# Mutating a minibinder against a YbjN domain-containing protein

The target was a YbjN domain-containing protein from Bacteroidales, possibly a single domain of it.

Target sequence: MIFKGINQSTLRDLLDEAGIATKKDDDGDLMTVLSADDDFPYDMIAWFMVEDNWLTIITRSFDFKVKDPYTVANEYNRTHRAVSCIAEDDAVFFKLGFLLDEEVSTQYVIENCLRFGVGCSWHSFADIWKAQNS

Starting minibinder, 63 residues: EYLKNGFRMFKSSEDLIDYFASRIKEEGGSVEERLKIVERNLEKFSAILSPEEIEELIRRVAE

A model of the two together, with the target as the first chain:
């Protein structure tokens, strides 16, 4: 299916189709939590926001303290095309942005924006953790 | 595929409170220890849960 322009109602429907369970936070943004597992021992929170047809995805792991986070973020950004790594205090978080103001397929947004954004962020956290704890 | 089956995601604050309470009870044996864990992680919980939901989490770990 093809659509043009994205708002929170459209975003919720796309997240449901993507198989990403969400709730609203107190600010009204859609969010999910992926629980810790054997590959990454901390929870990851993902927020999904829309404004002016921009889809923004932010992922954080509050429990994961990262050594040399600015060096980690710079090296990550040198080696990754789609996801930005941002250092803040003793941690990193990831950000993706997509301008969806023209006709786009629902399948593209589901796979290449939503599922990719969550999955790539999780694997990136896991990779950093493994590098710092191996 | 980046996002494969097997990830545990939560669709409600009720499910998240159950998850967090279970983890806190495993980590802290006494009520005092559990409340310290909540305080230490308040930034995380405030990002996920409303004030009322944090009060419920506190109540659950104190039982």
């Amino acid at each position: 299916m093809i659509f043009k322009g994205i708002n929170q109602s459209t975003l919720r429907d796309l997240l449901d189709e993507a198989g990403i369970a969400t709730k609203k936070d107190d600010d009204g943004d859609l969010m999910t939590v992926l629980s810790a597992d054997d590959d990454f021992p901390y929870d990851m929170i993902a927020w999904f926001m829309v404004e002016d047809n921009w889809l923004t995805i932010i992922t954080r792991s509050f429990d994961f303290k990262v050594k040399d986070p600015y060096t980690v973020a710079n090296e990550y950004n040198r080696t990754h095309r789609a996801v930005s790594c941002i250092a803040e205090d003793d941690a990193v978080f990831f950000k993706l942005g997509f301008l969806l103001d023209e006709e786009v397929s629902t399948q593209y947004v589901i796979e290449n924006c939503l599922r990719f954004g969550v999955g790539c962020s999780w694997h990136s956290f896991a990779d950093i953790w493994k590098a710092q704890n191996s | 595929e980046y996002l494969k089956n097997g990830f545990r995601m939560f669709k409600s604050s009720e499910d998240l409170i159950d998850y967090f309470a279970s983890r806190i009870k495993e980590e802290g044996g006494s009520v005092e220890e559990r409340l310290k864990i909540v305080e230490r992680n308040l930034e995380k919980f405030s990002a996920i849960l409303s004030p009322e939901e944090i009060e419920e989490l506190i109540r659950r770990v104190a039982e």

The site on the target centered on strands bearing the hydrophobic M31, V33, L34, I45 and W47. Around them lay loops carrying S35, F62 and the acidic D43 and D63, and a helix carrying W122. The binder met this surface with its N-terminal loop and first two helices. All structures and binding effects described here were computed, not measured.

## 1. F7P and K44F

The mutant with F7P and K44F was predicted to bind far worse than the starting design. Binder loop residue F7 had rested against target L34 and W122, while K44, in helix 2, had formed salt bridges with target D43 and D63. Phenylalanine cannot pair with those charges, but the mutant had no reliable pose, and neither mutation could be singled out.

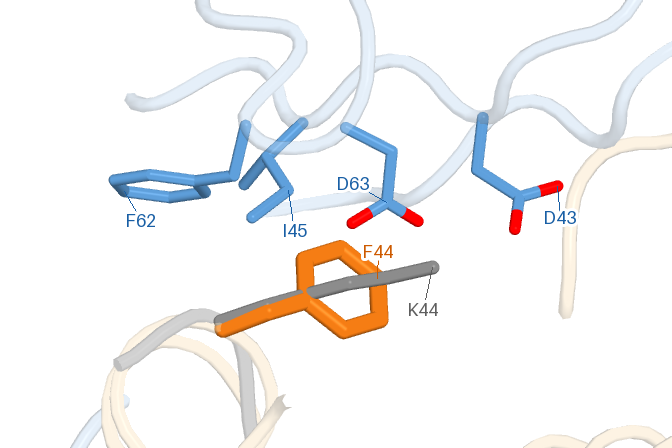
K44F near target D43, F62 and D63, with the old side chain gray, the new one orange and target residues blue. Each close-up shows one of several predicted models, with close polar atoms joined by dashes; the text counts only contacts that most of the models share.

## 2. L16T and Y19K

Introducing L16T and Y19K sharply lowered predicted affinity. In binder helix 1, L16 had touched target K23 and V33, and Y19 had lain against target S35 and hydrogen-bonded to D43. Together the mutations removed much nonpolar surface, which may explain why no dependable complex emerged.

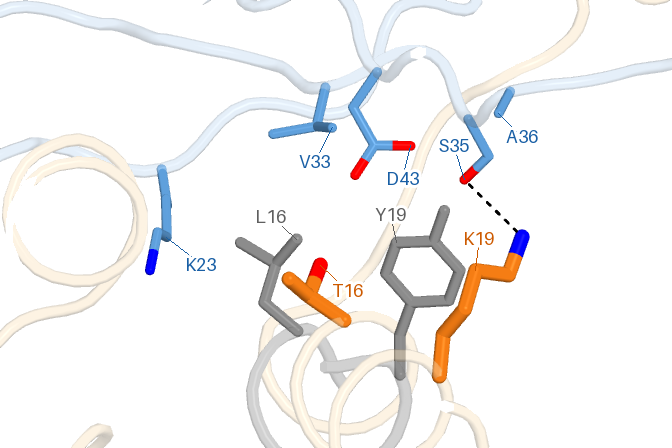
L16T and Y19K with target K23, V33, S35 and D43.

## 3. A47K

The sequence containing A47K bound far more loosely in the model. Binder A47, in helix 2, had nestled against target W47 and F62. The mutant could not be placed with confidence, probably because a long, charged side chain fitted poorly against those aromatic rings.

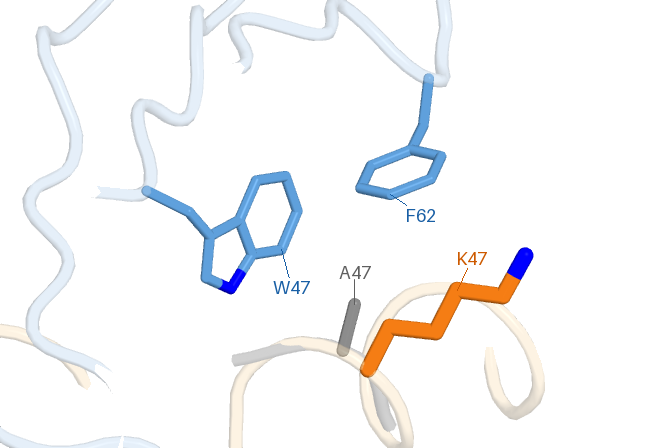
A47K beside target W47 and F62.

## 4. Y2P and K44F

The predicted effect of Y2P with K44F was strongly negative. Binder Y2 had lain along target F116, G119 and C120, with a backbone hydrogen bond to H123. The pair removed both this ring and the charge facing target D43 and D63. The pose was uncertain, and their separate costs remained unknown.

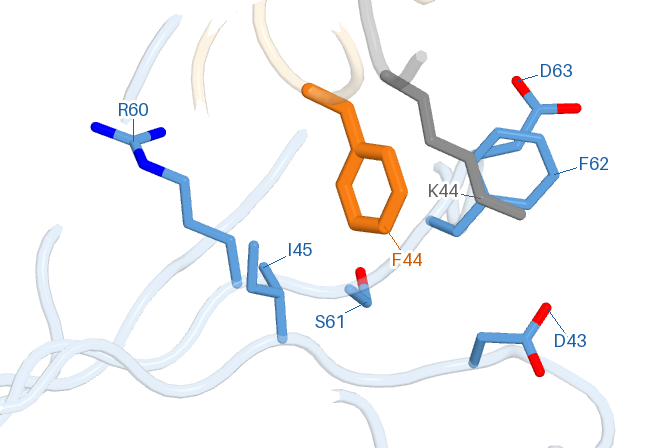
K44F near target D43, F62 and D63.

## 5. F10A and K11Q

Against the best design so far, still the starting one, F10A with K11Q was computed to be far worse. In the binder's loop, F10 had covered target V33 and S35, whereas K11 only grazed target A21, T22 and K23. Losing the ring seemed the likelier reason that no credible pose appeared, though it was not tested alone.

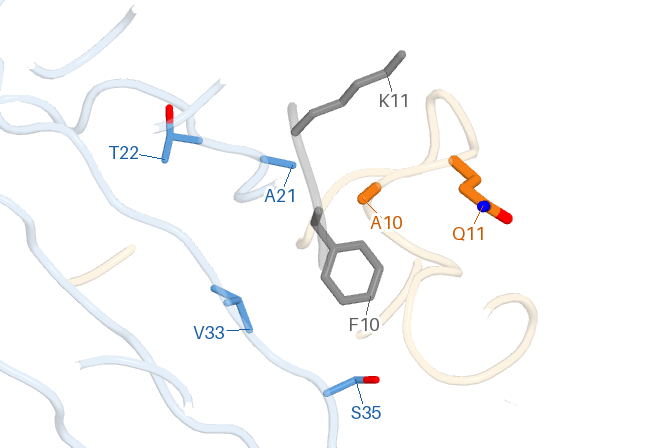
F10A and K11Q laid onto the earlier design's pose, with target A21, T22, V33 and S35.

## 6. Y19F

With Y19F, the binder's affinity was expected to fall. The ring still touched target S35, but its packing and hydrogen bond with target D43 disappeared. Binder F10 also left S35 and gained a backbone hydrogen bond to target T32. Since the mutation removed only a hydroxyl, that group probably mattered as a donor to the aspartate.

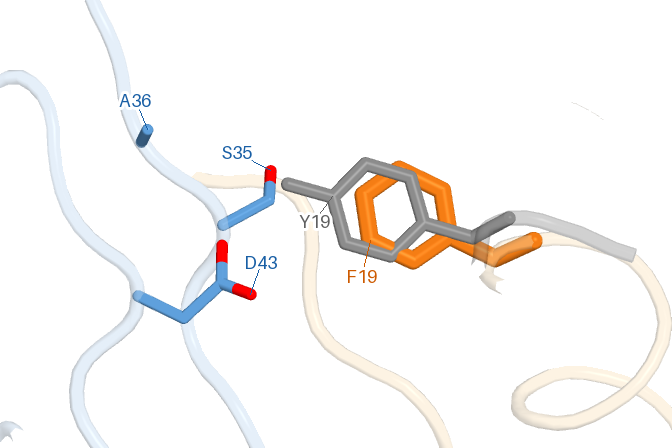
Y19F with target S35, A36 and D43.

## 7. Y2P

Y2P on its own was predicted to be detrimental. Proline kept none of the tyrosine's steady contacts with the target helix around F116 and H123, and binder L3 slipped off target G119. In this design, the tyrosine apparently helped hold the N-terminus down.

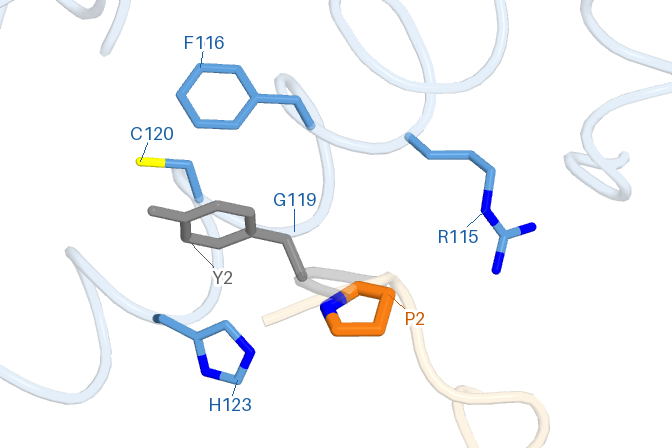
Y2P near target F116, G119, C120 and H123.

## 8. R8D and S13A

Introducing R8D and S13A greatly reduced modelled affinity. Binder R8 had shared a backbone-to-backbone hydrogen bond with target S35, and S13, in helix 1, had hydrogen-bonded to target K23. Alanine lacks serine's hydroxyl, and aspartate brought negative charge toward an acidic region. Either could have contributed to the lack of a reliable pose.

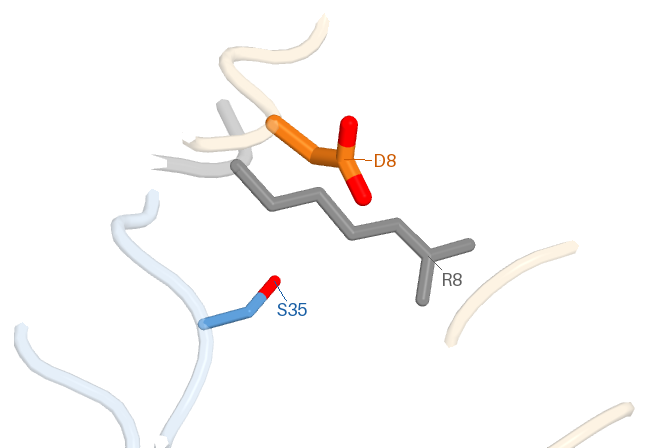
R8D beside target S35.

## 9. Y19F and A47K

The sequence containing Y19F and A47K was predicted to bind much more loosely. It lacked the hydroxyl for target D43 and put lysine where alanine had met target W47 and F62. As with A47K alone, the model found no convincing placement.

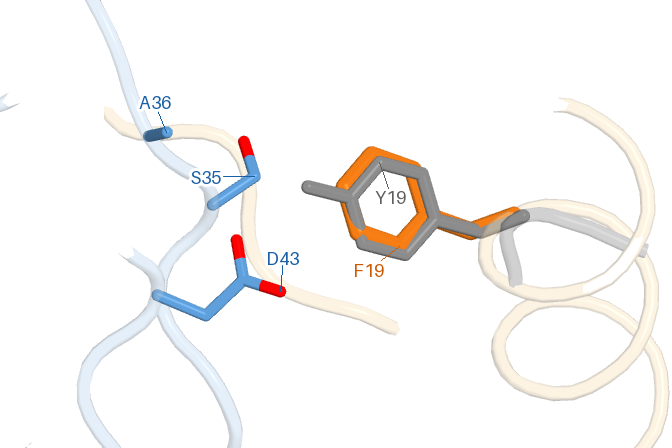
Y19F near target S35, A36 and D43.

## 10. R8W

The computed effect of R8W was strongly negative, with no trustworthy pose. Binder R8 had touched target S35 and bonded to it through the backbone, which tryptophan could also do in principle. The contacts therefore did not explain the result, although the added bulk or lost charge may have mattered.

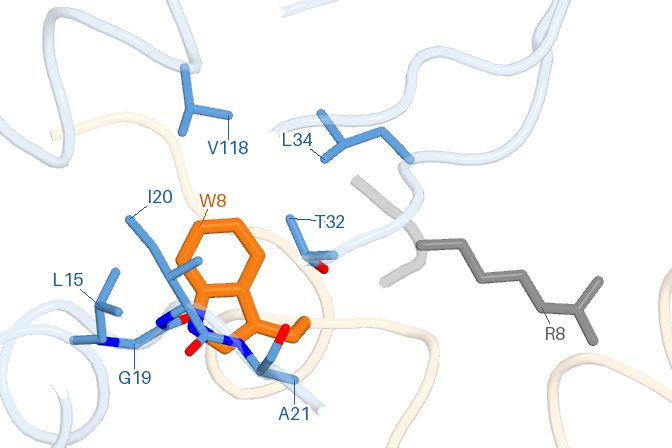
R8W laid onto the earlier design's pose, with target I20, A21, T32, L34 and V118.

## 11. F7P

Compared with the starting design, F7P alone was predicted to bind far better and became the best design so far. Proline retained phenylalanine's contacts with target L34 and W122 and added S35, to which binder R8 gained another hydrogen bond. Meanwhile, binder L3 let go of target R115 and G119.

Proline restricts the backbone, so it may have held the loop in a shape suited to S35. The result also pointed to K44F as the liability in the first mutant.

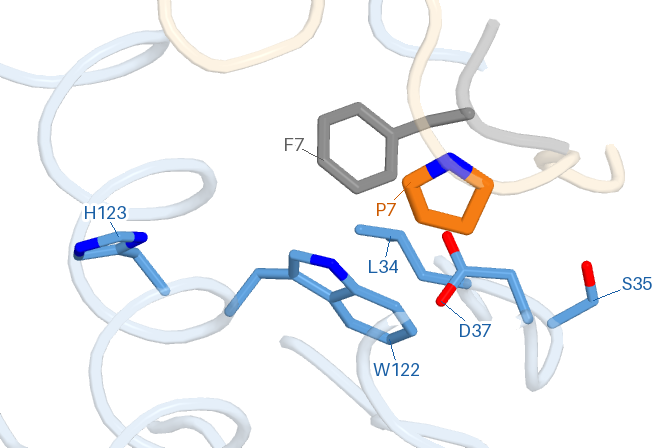
F7P with target L34, S35 and W122.

## 12. Y2T

With Y2T added to the F7P design, affinity was expected to hold about steady, and the mutation was not kept. Binder Y2 by now touched only target F116 and G119, and threonine made no lasting contact. Binder Y19 gained a hydrogen bond to the backbone of target A36. With P7 present, the ring at position 2 appeared dispensable.

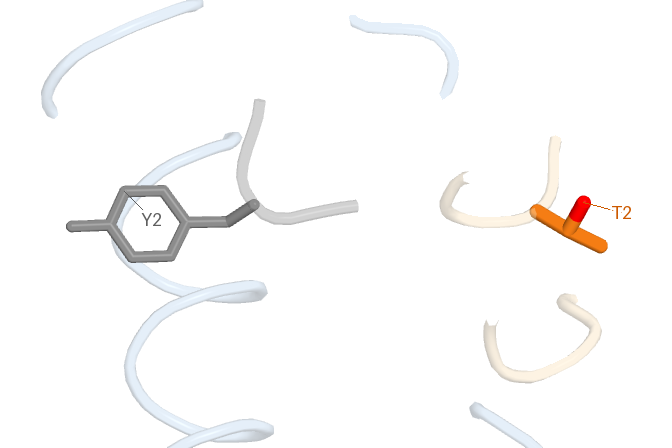
Y2T, with the old binder laid onto the new pose and no target residue close enough to draw.

## 13. P7F and I48V

P7F with I48V was predicted to be highly detrimental. Restoring phenylalanine brought back N-terminal bonds to target R115 and H123, but cost position 7 its contact with target S35 and binder R8 its extra bond there. In helix 2, the shorter V48 still touched target M31 and I45 but no longer reached V33. The reversion alone could account for a large drop, so valine's share was unclear.

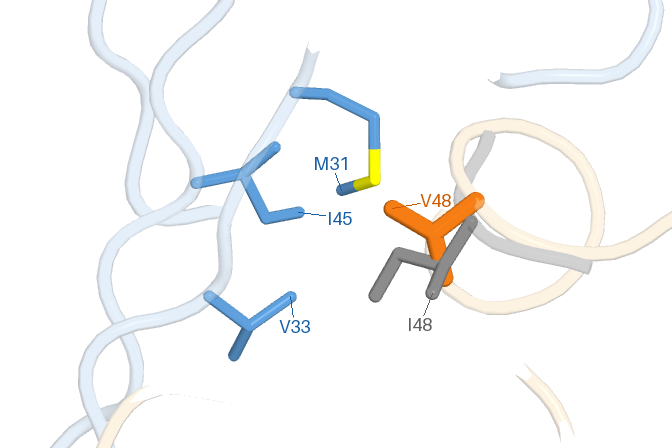
I48V with target M31, V33 and I45.

## 14. A47L and S50V

Introducing A47L and S50V cut predicted affinity steeply. Leucine touched target F62 but lost W47, while binder loop position 50 only brushed the target around D26, before and after. Binder E53 gained a salt bridge to target K23, but S13 lost its bond to that residue, and binder E43 and K44 lost packing on target F62 and D43, respectively. Leucine may have displaced helix 2, though the mutations were not separated.

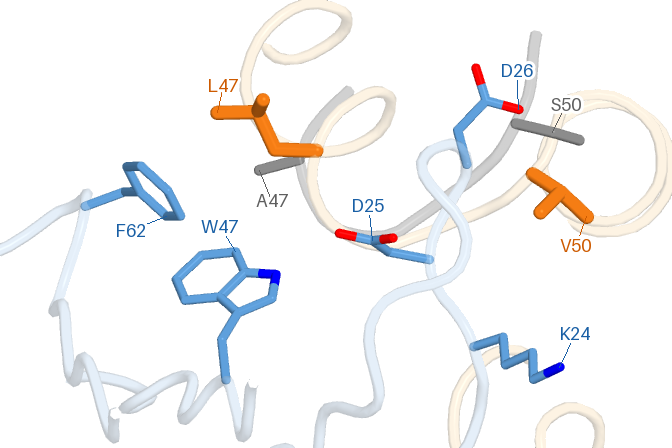
A47L and S50V with target D25, D26, W47 and F62.

## 15. Y2P and N5G

The sequence containing Y2P and N5G bound more tightly in the model than the F7P design, and replaced it as the best design so far. Proline gave up target F116 and G119, and binder position 5 had no steady contact as either residue. Binder Y19 gained a bond to the backbone of target A36, while binder L16 and K44 lost packing on target K23 and D43, respectively.

These contacts did not explain the gain, since Y2T had produced the same A36 bond without benefit. Y2P had hurt the starting design, so its effect may have depended on P7, G5 or both.

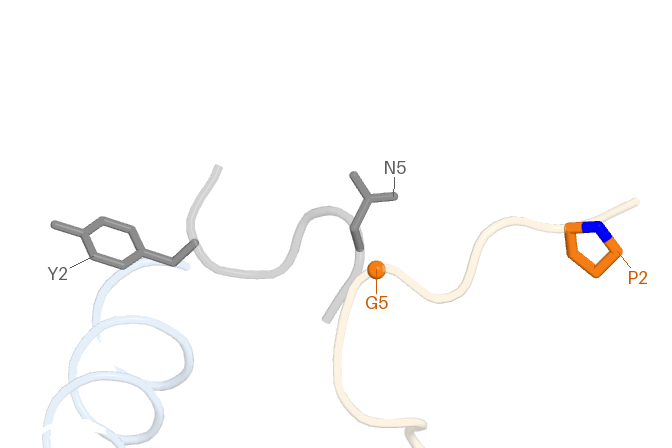
Y2P and N5G, with the old binder laid onto the new pose and no target residue close enough to draw.

## 16. E43L and E53M

The predicted effect of E43L with E53M was severely negative. Binder E43, in helix 2, had leaned on target F62, and E53, in helix 3, had only skimmed target K23. Both acidic side chains became hydrophobic and the pose became unreliable, an outcome those modest contacts did little to explain.

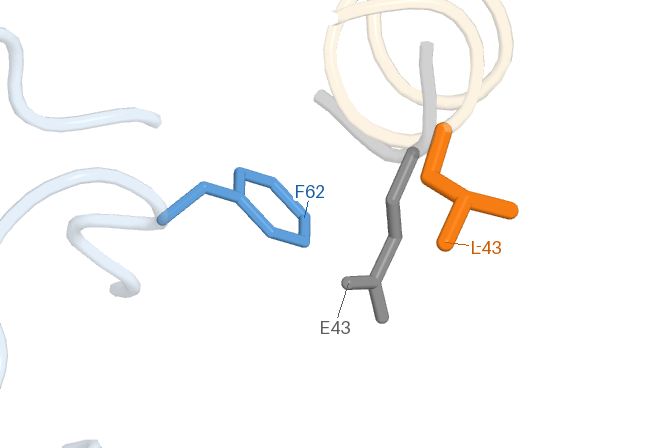
E43L beside target F62.

## 17. K44L

Relative to the best design so far, K44L was computed to be far worse and was discarded. Leucine packed against target I45, R60 and F62 but lost the salt bridges to D43 and D63. Binder F20 and F45 took up contact with target F62 as binder E43 and A47 left it, and binder I48 lost target V33. Even a new salt bridge from binder R40 to target D63 did not compensate. As the K44F mutants had suggested, this position seemed to need its positive charge.

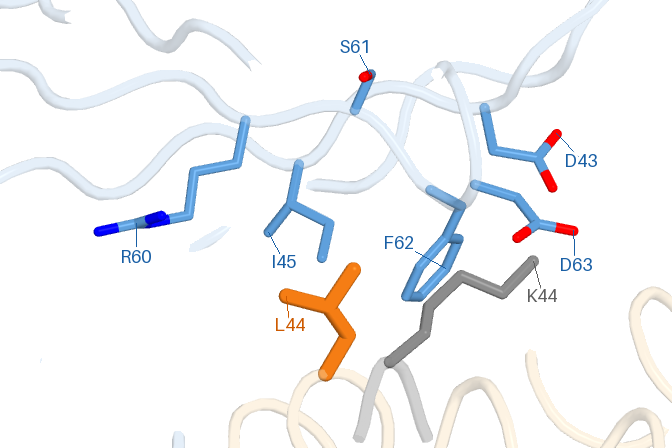
K44L with target D43, I45, R60, F62 and D63.

## What the predictions favored

The best design overall carried Y2P, N5G and F7P. It had a confidently modelled interface and was predicted to bind far better than the starting design.

Final sequence: EPLKGGPRMFKSSEDLIDYFASRIKEEGGSVEERLKIVERNLEKFSAILSPEEIEELIRRVAE

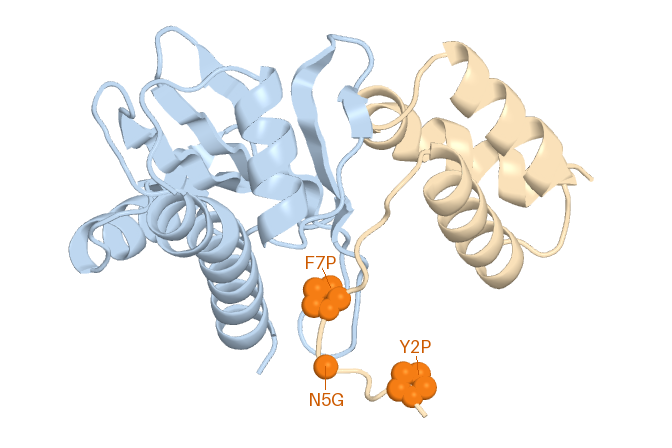
The final complex, with the target pale blue, the binder pale orange and side chains that differ from the start as orange spheres.

The predictions favored a binder loop held along target L34 and S35, with proline at position 7 and arginine at 8. Nonpolar binder residues M9, F10, L16 and I48 covered target I20, M31, V33, L34 and I45, although none was tested alone. Once P7 was present, position 2 no longer needed to touch the target.

At the site's acidic edge, the models favored hydrogen-bond donors and positive charge: binder Y19 and R23 for target D43, and binder K44 for target D43 and D63. Against target W47 and F62, they favored a small alanine at binder position 47. They argued against enlarging that alanine, removing the Y19 hydroxyl, putting tryptophan at position 8, or trading the salt bridges of K44 for hydrophobic contact.